Q: The target is an archaeal preprotein translocase subunit SecB: MIVGDKITKVDAKRGKLKRGLKIETKPEITKISSEEIFAAGEKKEGALVDFTFNISYGKSGHINLEGSLFITGEDEELKQLQKEWKKNKKINDNVFPSLLNRIFEVGLITAIPLSKTLGLPVPLQLPRVNPKQ

The starting nanobody, numbered sequentially along its chain: QVQLVETGGGLVQPGGSLRLSCTASGFTFDDDWWTWYRQAPGKQRELVAVIIESYGYINYTDSVRGRFTISRDNTKNMVYLQMNSLKPEDTAVYYCNVNFSSSWGQGTQVTVSS

The predicted pose of the binder on its target:
């Protein structure tokens, strides 16, 4: 269950603009680790999912973001998630779409104002990743 | 800059099969995210299939699940869409994409009719 998110780094630049500007977007999960949270006077175990959200405008610029998602769940499920990530960089198909969709949401909410500030095209259209049945 | 070329379309009877191919070049990031879309006349482009290589993730839109298979040639910058049990509703121009690029190829026409 995703209970929070944040952006931790912004690196954005405008270069030479040109007509017919092409955009590429790449989200990436970079790390999954333990996270303790303090609630109701007690410590609870969670997981921290670190990510990047990078938009390239070629030579015309970039918007590169780093951030984290906070997730909670049963201790054994969280331990298994971290173990499989560390072993082979894989994420359970029932969890992966929700993480990815949140990364897109957080990334776009942050990137749209930055693109306007820099005079870069707004990164409007991204496909929705459907949940696996 | 990203350049995409789709091939393999054609005219086929209902129940038939086609294999589409896509090549790509000029991308800035690793070619990790590959997608197939289709656009029927007068309709918006819709997602058909996705493969994300680094995560071993594959998914399909519901209308093609079990009939279409997306795959990647690890030795080349190529993605395939194997389309089986084709229906008239699958008639469209098919497009591939990489890393959600704003660049598009010309697509490849698939027509399913008797």
């Amino acid at each position: 269950m995703i209970v929070g998110d944040k952006i931790t780094k912004v690196d954005a630049k405008r270069g030479k603009l040109k007509r017919g500007l092409k955009i590429e977007t790449k989200p990436e999960i970079t790390k999954i680790s333990s996270e303790e949270i303090f609630a109701a006077g007690e410590k609870k175990e969670g997981a921290l999912v670190d990510f990047t959200f990078n938009i390239s405008y070629g030579k015309s610029g970039h918007i590169n973001l780093e951030g984290s998602l906070f997730i909670t769940g049963e201790d054994e499920e969280l331990k298994q998630l971290q173990k499989e990530w560390k072993k082979n960089k894989k994420i359970n198909d029932n969890v992966f779409p929700s993480l990815l969709n949140r990364i897109f949401e957080v990334g776009l909410i942050t990137a749209i104002p930055l693109s306007k500030t820099l005079g870069l095209p707004v990164p409007l259209q991204l496909p929705r990743v459907n949940p696996k049945q | 800059q990203v350049q995409l070329v789709e091939t393999g379309g054609g005219l086929v009877q209902p129940g038939g099969s086609l294999r589409l191919s896509c090549t790509a070049s000029g991308f800035t990031f690793d070619d990790d995210w590959w997608t197939w879309y289709r656009q029927a006349p007068g309709k918006q482009r819709e997602l058909v299939a996705v493969i994300i290589e680094s995560y071993g993730y594959i998914n399909y839109t519901d209308s093609v699940r079990g009939r279409f298979t997306i795959s990647r040639d690890n030795t080349k910058n190529m993605v395939y869409l194997q389309m089986n049990s084709l229906k008239p509703e699958d008639t469209a121009v098919y497009y591939c994409n990489v890393n959600f690029s704003s660049s598009w190829g010309q697509g490849t026409q698939v027509t399913v009719s008797s």

A: All structures and mutation effects here come from computer predictions, with nothing measured.

Q: The first candidate is S102G in the binder's CDR3. Ser102 rests against target Ile23 and hydrogen-bonds to its backbone through both main chain and side chain. Would you keep it or drop it?

A: Drop it; predicted binding suffers badly, and no reliable bound structure emerges. Glycine lacks the hydroxyl and loosens the backbone, either of which could undo the pairing with Ile23.

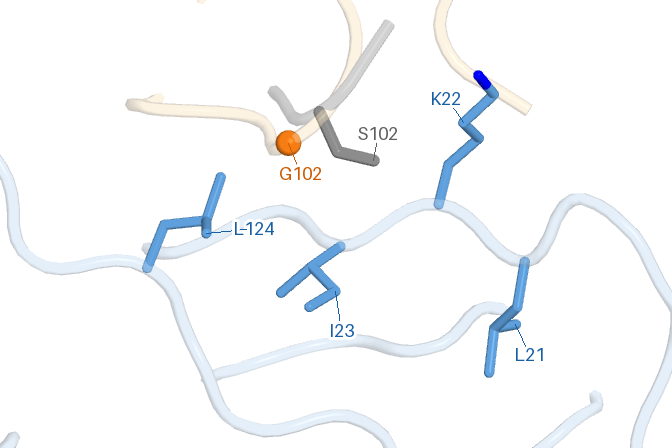
S102G beside target Lys22, Ile23 and Leu124, with the old side chain gray, the new one orange and target residues blue. Dashes in these pictures mark polar contacts in a single prediction; the discussion ignores those that don't recur across predictions.

Q: Next come F29L and D31P in CDR1. Phe29 makes a backbone hydrogen bond to target Glu24 and lies across Glu24, Thr25, Lys26, Asn54 and Ser56. Asp31 has no lasting contact. Would the pair be a step backward?

A: No, a predicted step forward, and both join the running best. Leu29 keeps those contacts except Asn54, while Pro31 stays clear of the target. Binder Thr28 gains a hydrogen bond to target Ser56, and binder Asp30 a backbone bond to Lys26. A smaller side chain or a stiffer loop may seat CDR1 better, but neither mutation can take the credit alone.

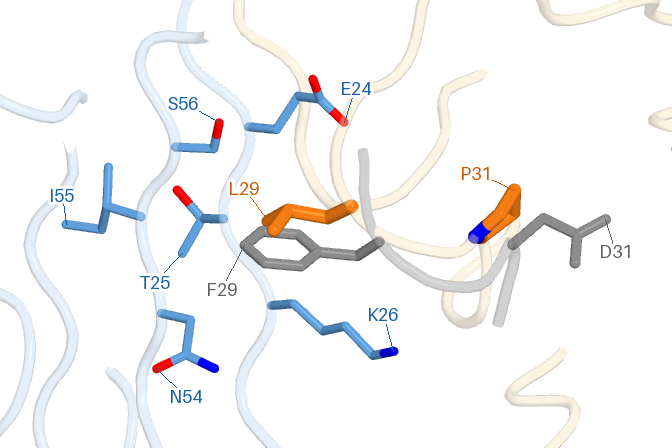
F29L and D31P with target Glu24, Thr25, Lys26, Asn54 and Ser56.

Q: In CDR2, Tyr55 hydrogen-bonds to the backbone of target Ile29 and nestles against Ile29, Trp85 and Phe96. In which direction does Y55R push binding?

A: Upward, in the prediction, so it is carried forward. Arg55 keeps the hydrogen bond and both aromatic partners but no longer packs against Ile29. Its positive charge may suit those rings, though the contacts alone don't explain the gain.

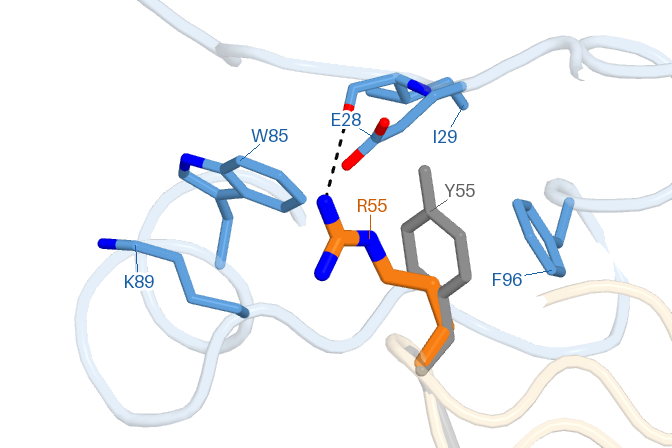
Y55R among target Ile29, Trp85, Lys89 and Phe96.

Q: Ile58, also in CDR2, makes only a backbone hydrogen bond to target Lys132. Would I58D outcompete the running best?

A: Yes, by a wide predicted margin, and it becomes the running best. Asp58 keeps that bond and adds a salt bridge to Lys132, which binder Tyr57 now touches too. Pairing the charges probably secures this loop near the end of the target's chain.

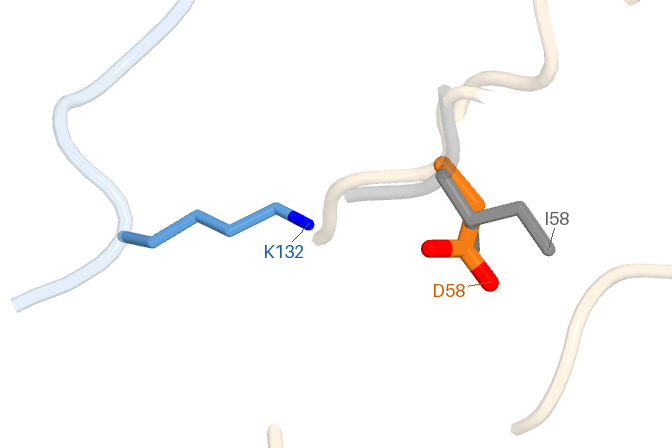
I58D next to target Lys132.

Q: Another candidate combines S101I and S102G in CDR3. Ser101 only grazes target Ile23, Glu24 and Leu124, while Ser102 bonds to Ile23 and touches Leu124. Could the pair boost binding?

A: No, binding is expected to fall sharply, and the binder's placement becomes uncertain. S102G had that effect by itself, so little can be said about Ile101.

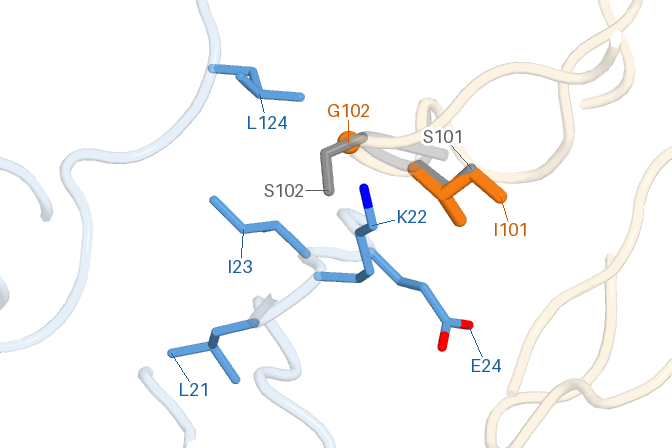
S101I and S102G laid onto the earlier design's pose, near target Ile23, Glu24 and Leu124.

Q: Phe100 in CDR3 sits against target Pro27, Phe104, Leu126 and Pro127. Would you keep F100Q or drop it?

A: Drop it; modelled binding is far weaker. Gln100 retains only Phe104 and Pro127, and binder Trp33 loses its hydrogen bond to the Pro27 backbone. A polar amide is probably a poor substitute for a ring on this hydrophobic patch.

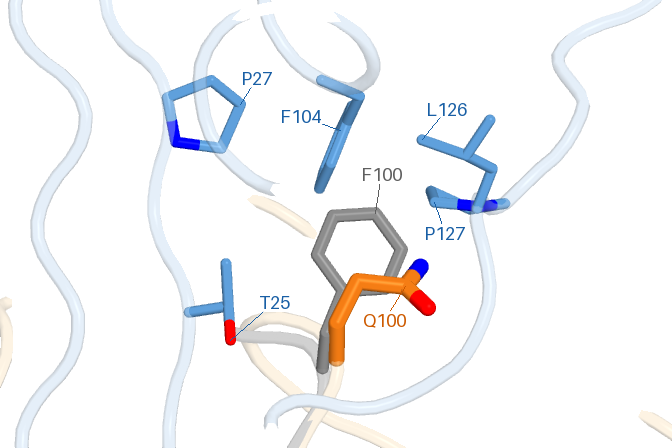
F100Q facing target Pro27, Phe104, Leu126 and Pro127.

Q: Thr28 in CDR1 hydrogen-bonds to target Glu24 and Ser56, and its backbone also bonds to Glu24. Would T28I be a step backward?

A: Yes, a large one in the prediction. Ile28 merely brushes Glu24, and binder Leu29 slips off target Thr25 and Lys26. Isoleucine is branched like threonine but has no hydroxyl, which suggests that the polar bonds hold this stretch in place.

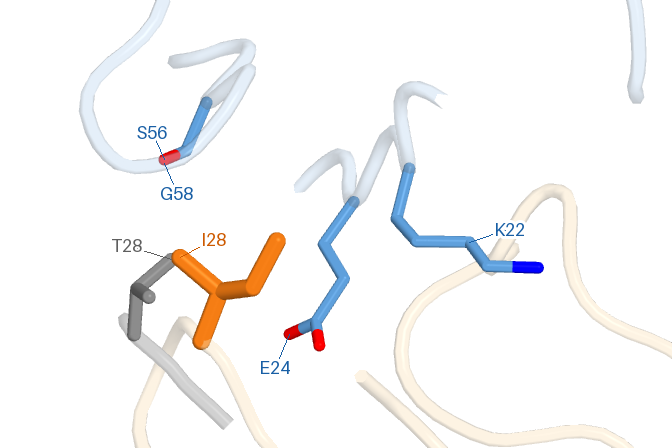
T28I near target Glu24 and Ser56.

Q: Now take W33F in CDR1 with R55Y in CDR2. Trp33 hydrogen-bonds to the backbone of target Pro27 and contacts Pro27, Leu100 and Phe104. Arg55 bonds to target Ile29 and touches Trp85, Lys89 and Phe96. Which way does the pair push binding?

A: Downward, as computed. Phe33 has no ring NH for the hydrogen bond and also loses Phe104. Tyr55 keeps the Ile29 bond, trading Lys89 for packing against target Ile29 and Ile91. Tyrosine trailed arginine here earlier, so the decline can't be pinned on W33F.

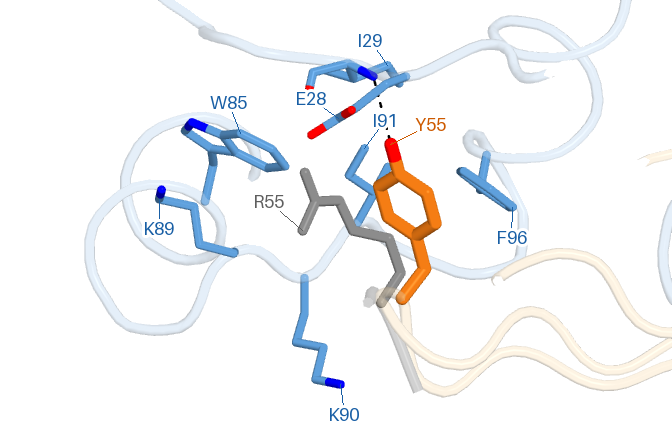
R55Y among target Ile29, Trp85, Lys89, Ile91 and Phe96.

Q: Would S102L, replacing the CDR3 serine that bonds to target Ile23 and touches Leu124, outcompete the running best?

A: No, it is predicted to lose heavily, with no dependable binding arrangement. The neighbors are hydrophobic, but leucine cannot make the side-chain hydrogen bond and may be too bulky.

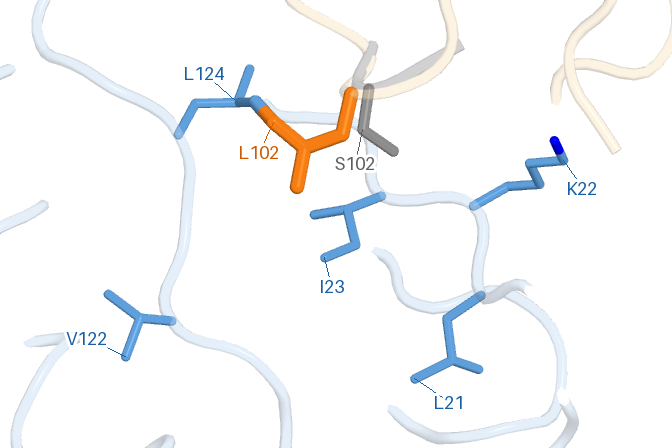
S102L near target Ile23, Val122 and Leu124.

Q: Asp58 in CDR2 holds target Lys132 by a backbone hydrogen bond and a salt bridge. Could D58W boost binding?

A: No, predicted binding drops steeply. Trp58 keeps the backbone bond but forfeits the salt bridge. Isoleucine and tryptophan both trail aspartate, pointing to negative charge as the useful feature.

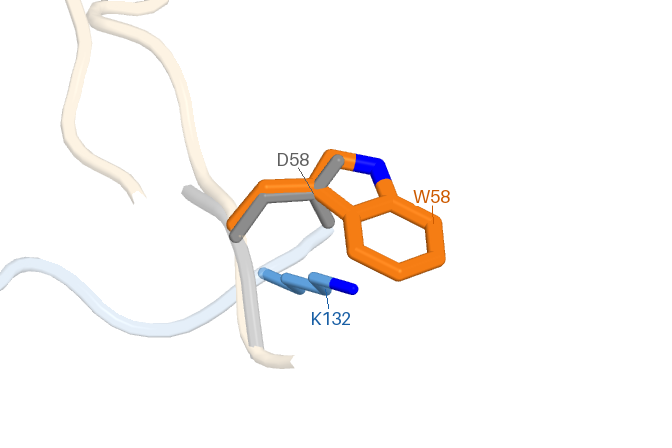
D58W next to target Lys132.

Q: Its CDR2 neighbor Asn59 hydrogen-bonds to the backbone of target Asn130 and leans on Lys132. Would you keep N59D or drop it?

A: Drop it; expected binding is much weaker. Asp59 hardly reaches the target, and binder Asp58 loses its salt bridge. Aspartate has asparagine's shape but lacks the amide NH2 that probably donates the bond, so a nearby lysine is no guarantee that an acid fits.

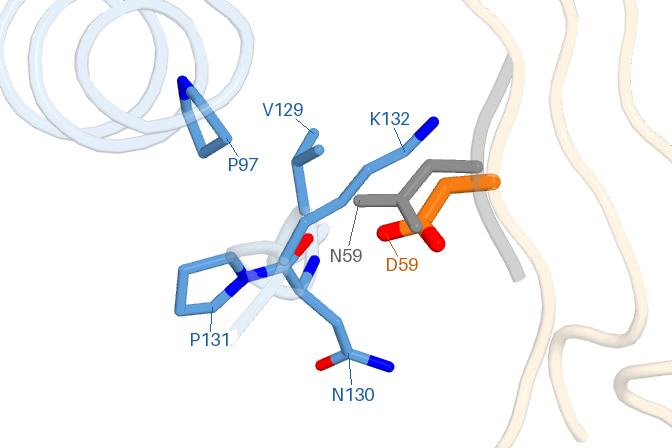
N59D near target Val129, Asn130 and Lys132.

Q: Would S102E, changing the CDR3 serine that bonds to target Ile23 and rests on Leu124, be a step backward?

A: Yes, modelled binding worsens greatly. Glu102 still hydrogen-bonds to Ile23 and picks up target Lys22, but loses Leu124, while binder Phe100 loses target Leu126. The bonds alone seem insufficient; a longer, charged side chain may unsettle the loop.

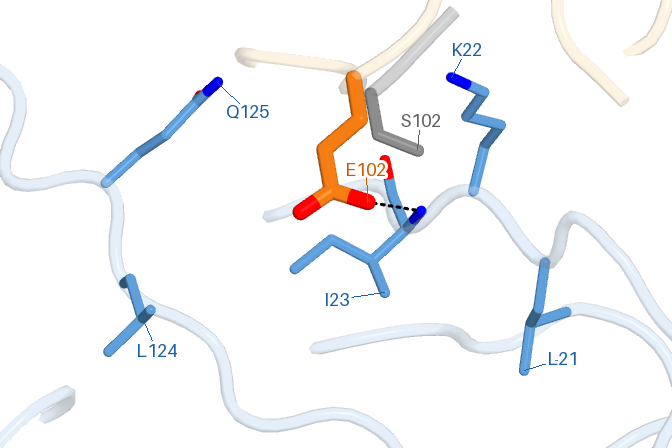
S102E with target Lys22, Ile23 and Leu124.

Q: Phe27 in CDR1 only skims target Glu24. In which direction does F27Y push binding?

A: Nowhere much; the prediction stays about level, and the running best keeps Phe27. Tyr27 makes the same glancing contact, so its hydroxyl apparently finds no useful partner.

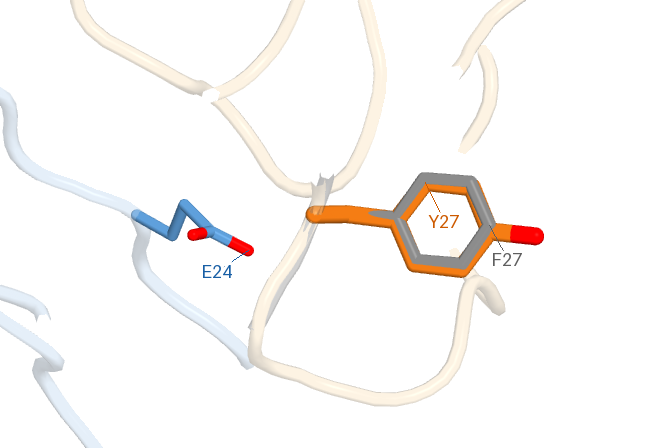
F27Y beside target Glu24.

Q: Leu29 in CDR1 makes a backbone bond to target Glu24 and covers Glu24, Thr25, Lys26 and Ser56. Would L29Y outcompete the running best?

A: No, it is expected to lose. Tyr29 reaches target Asn54 and Ile55 and bonds to the Ser56 backbone, but leaves Thr25, and binder Thr28 loses its own Ser56 bond. That bond was also absent with Phe29, so a ring here may disturb its neighbor.

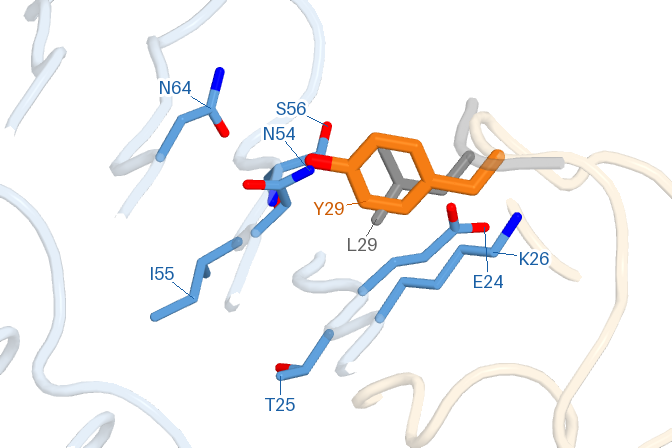
L29Y over target Glu24, Thr25, Lys26, Asn54, Ile55 and Ser56.

Q: Could S102M boost binding, given the CDR3 serine's hydrogen bonds to target Ile23 and its contact with Leu124?

A: No, a large loss is predicted. Met102 keeps the backbone pairing and extends to target Gln125, but loses the side-chain bond. Together with glycine, leucine and glutamate, it suggests that the site wants both small size and a hydroxyl.

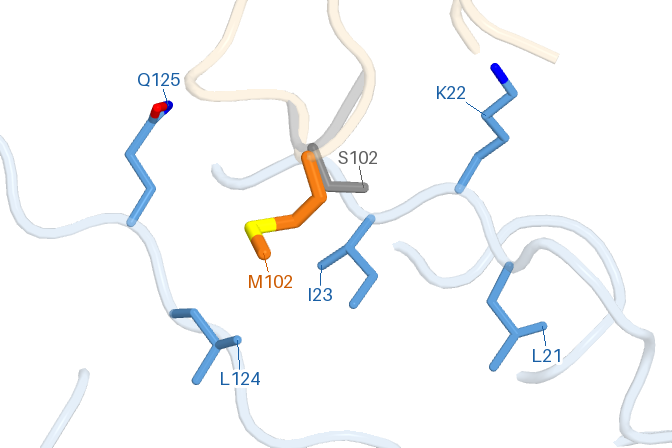
M102 from the S102M mutation, with target Ile23, Leu124 and Gln125.

Q: Would you keep or drop N59R, which replaces the CDR2 asparagine that bonds to target Asn130 and touches Lys132?

A: Drop it; computed binding suffers severely. Arg59 turns toward the target's Asp93 backbone and Pro97, abandoning both former partners, and binder Tyr57 also loses Lys132. Arginine can donate hydrogen bonds but is probably too long for this one.

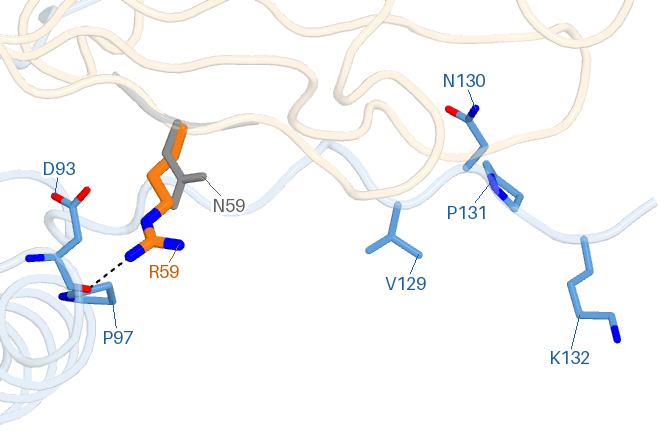
N59R with target Asp93, Pro97, Asn130 and Lys132.

Q: Consider N59Y in CDR2 with S103R in CDR3. Asn59 engages target Asn130 and Lys132, while Ser103 scarcely meets target Lys22. Would the pair be a step backward?

A: Yes, a large predicted one. Tyr59 still bonds to Asn130 and adds target Val129, but loses Lys132. Arg103 bonds to the backbone of target Gly20 and touches Lys22. Elsewhere, binder Arg65 sits near the like-charged Lys132, and binder Thr28 loses its Ser56 bond. These shifts may outweigh the additions, though the two mutations' shares can't be separated.

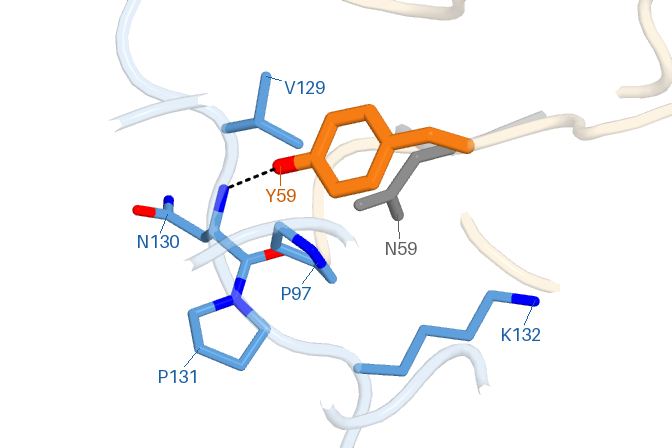
N59Y near target Val129, Asn130 and Lys132.

Q: Which design comes out best overall?

A: The one carrying F29L, D31P, Y55R and I58D. It is predicted to bind far better than the start, with a confidently modelled interface.

Its sequence is: QVQLVETGGGLVQPGGSLRLSCTASGFTLDPDWWTWYRQAPGKQRELVAVIIESRGYDNYTDSVRGRFTISRDNTKNMVYLQMNSLKPEDTAVYYCNVNFSSSWGQGTQVTVSS

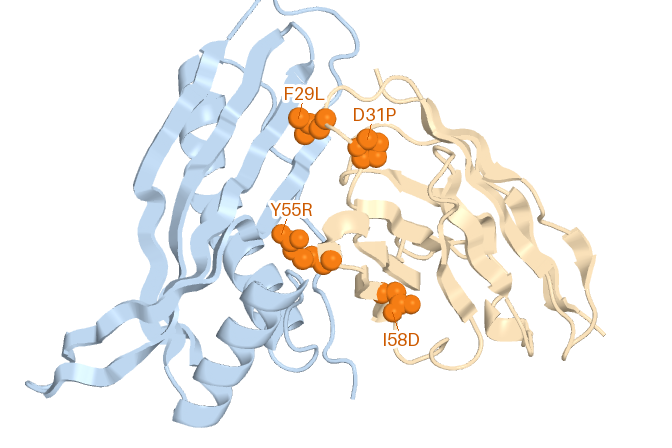
The whole final complex, with the target pale blue, the binder pale orange and side chains that differ from the start as orange spheres.

Q: What does this target want from a binder?

A: The predictions favor hydrogen bonds along the target's stretch from Ile23 to Ile29. On the binder, that means a small hydroxyl-bearing serine at 102, threonine at 28, and leucine over tyrosine at 29. Binder Phe100 and Trp33 cover the hydrophobic patch around target Pro27 and Phe104, though only Phe100 is tested alone.

In CDR2, they favor arginine at 55 against target Trp85 and Phe96, a negative charge at 58 for target Lys132, and a short, neutral hydrogen-bond donor at 59 for the target's Asn130 backbone.

They disfavor glycine or larger residues at binder position 102, hydrophobic replacements at 28 or 58, a polar amide at 100, and either charge at 59. New contacts tend not to pay when they displace the existing ones.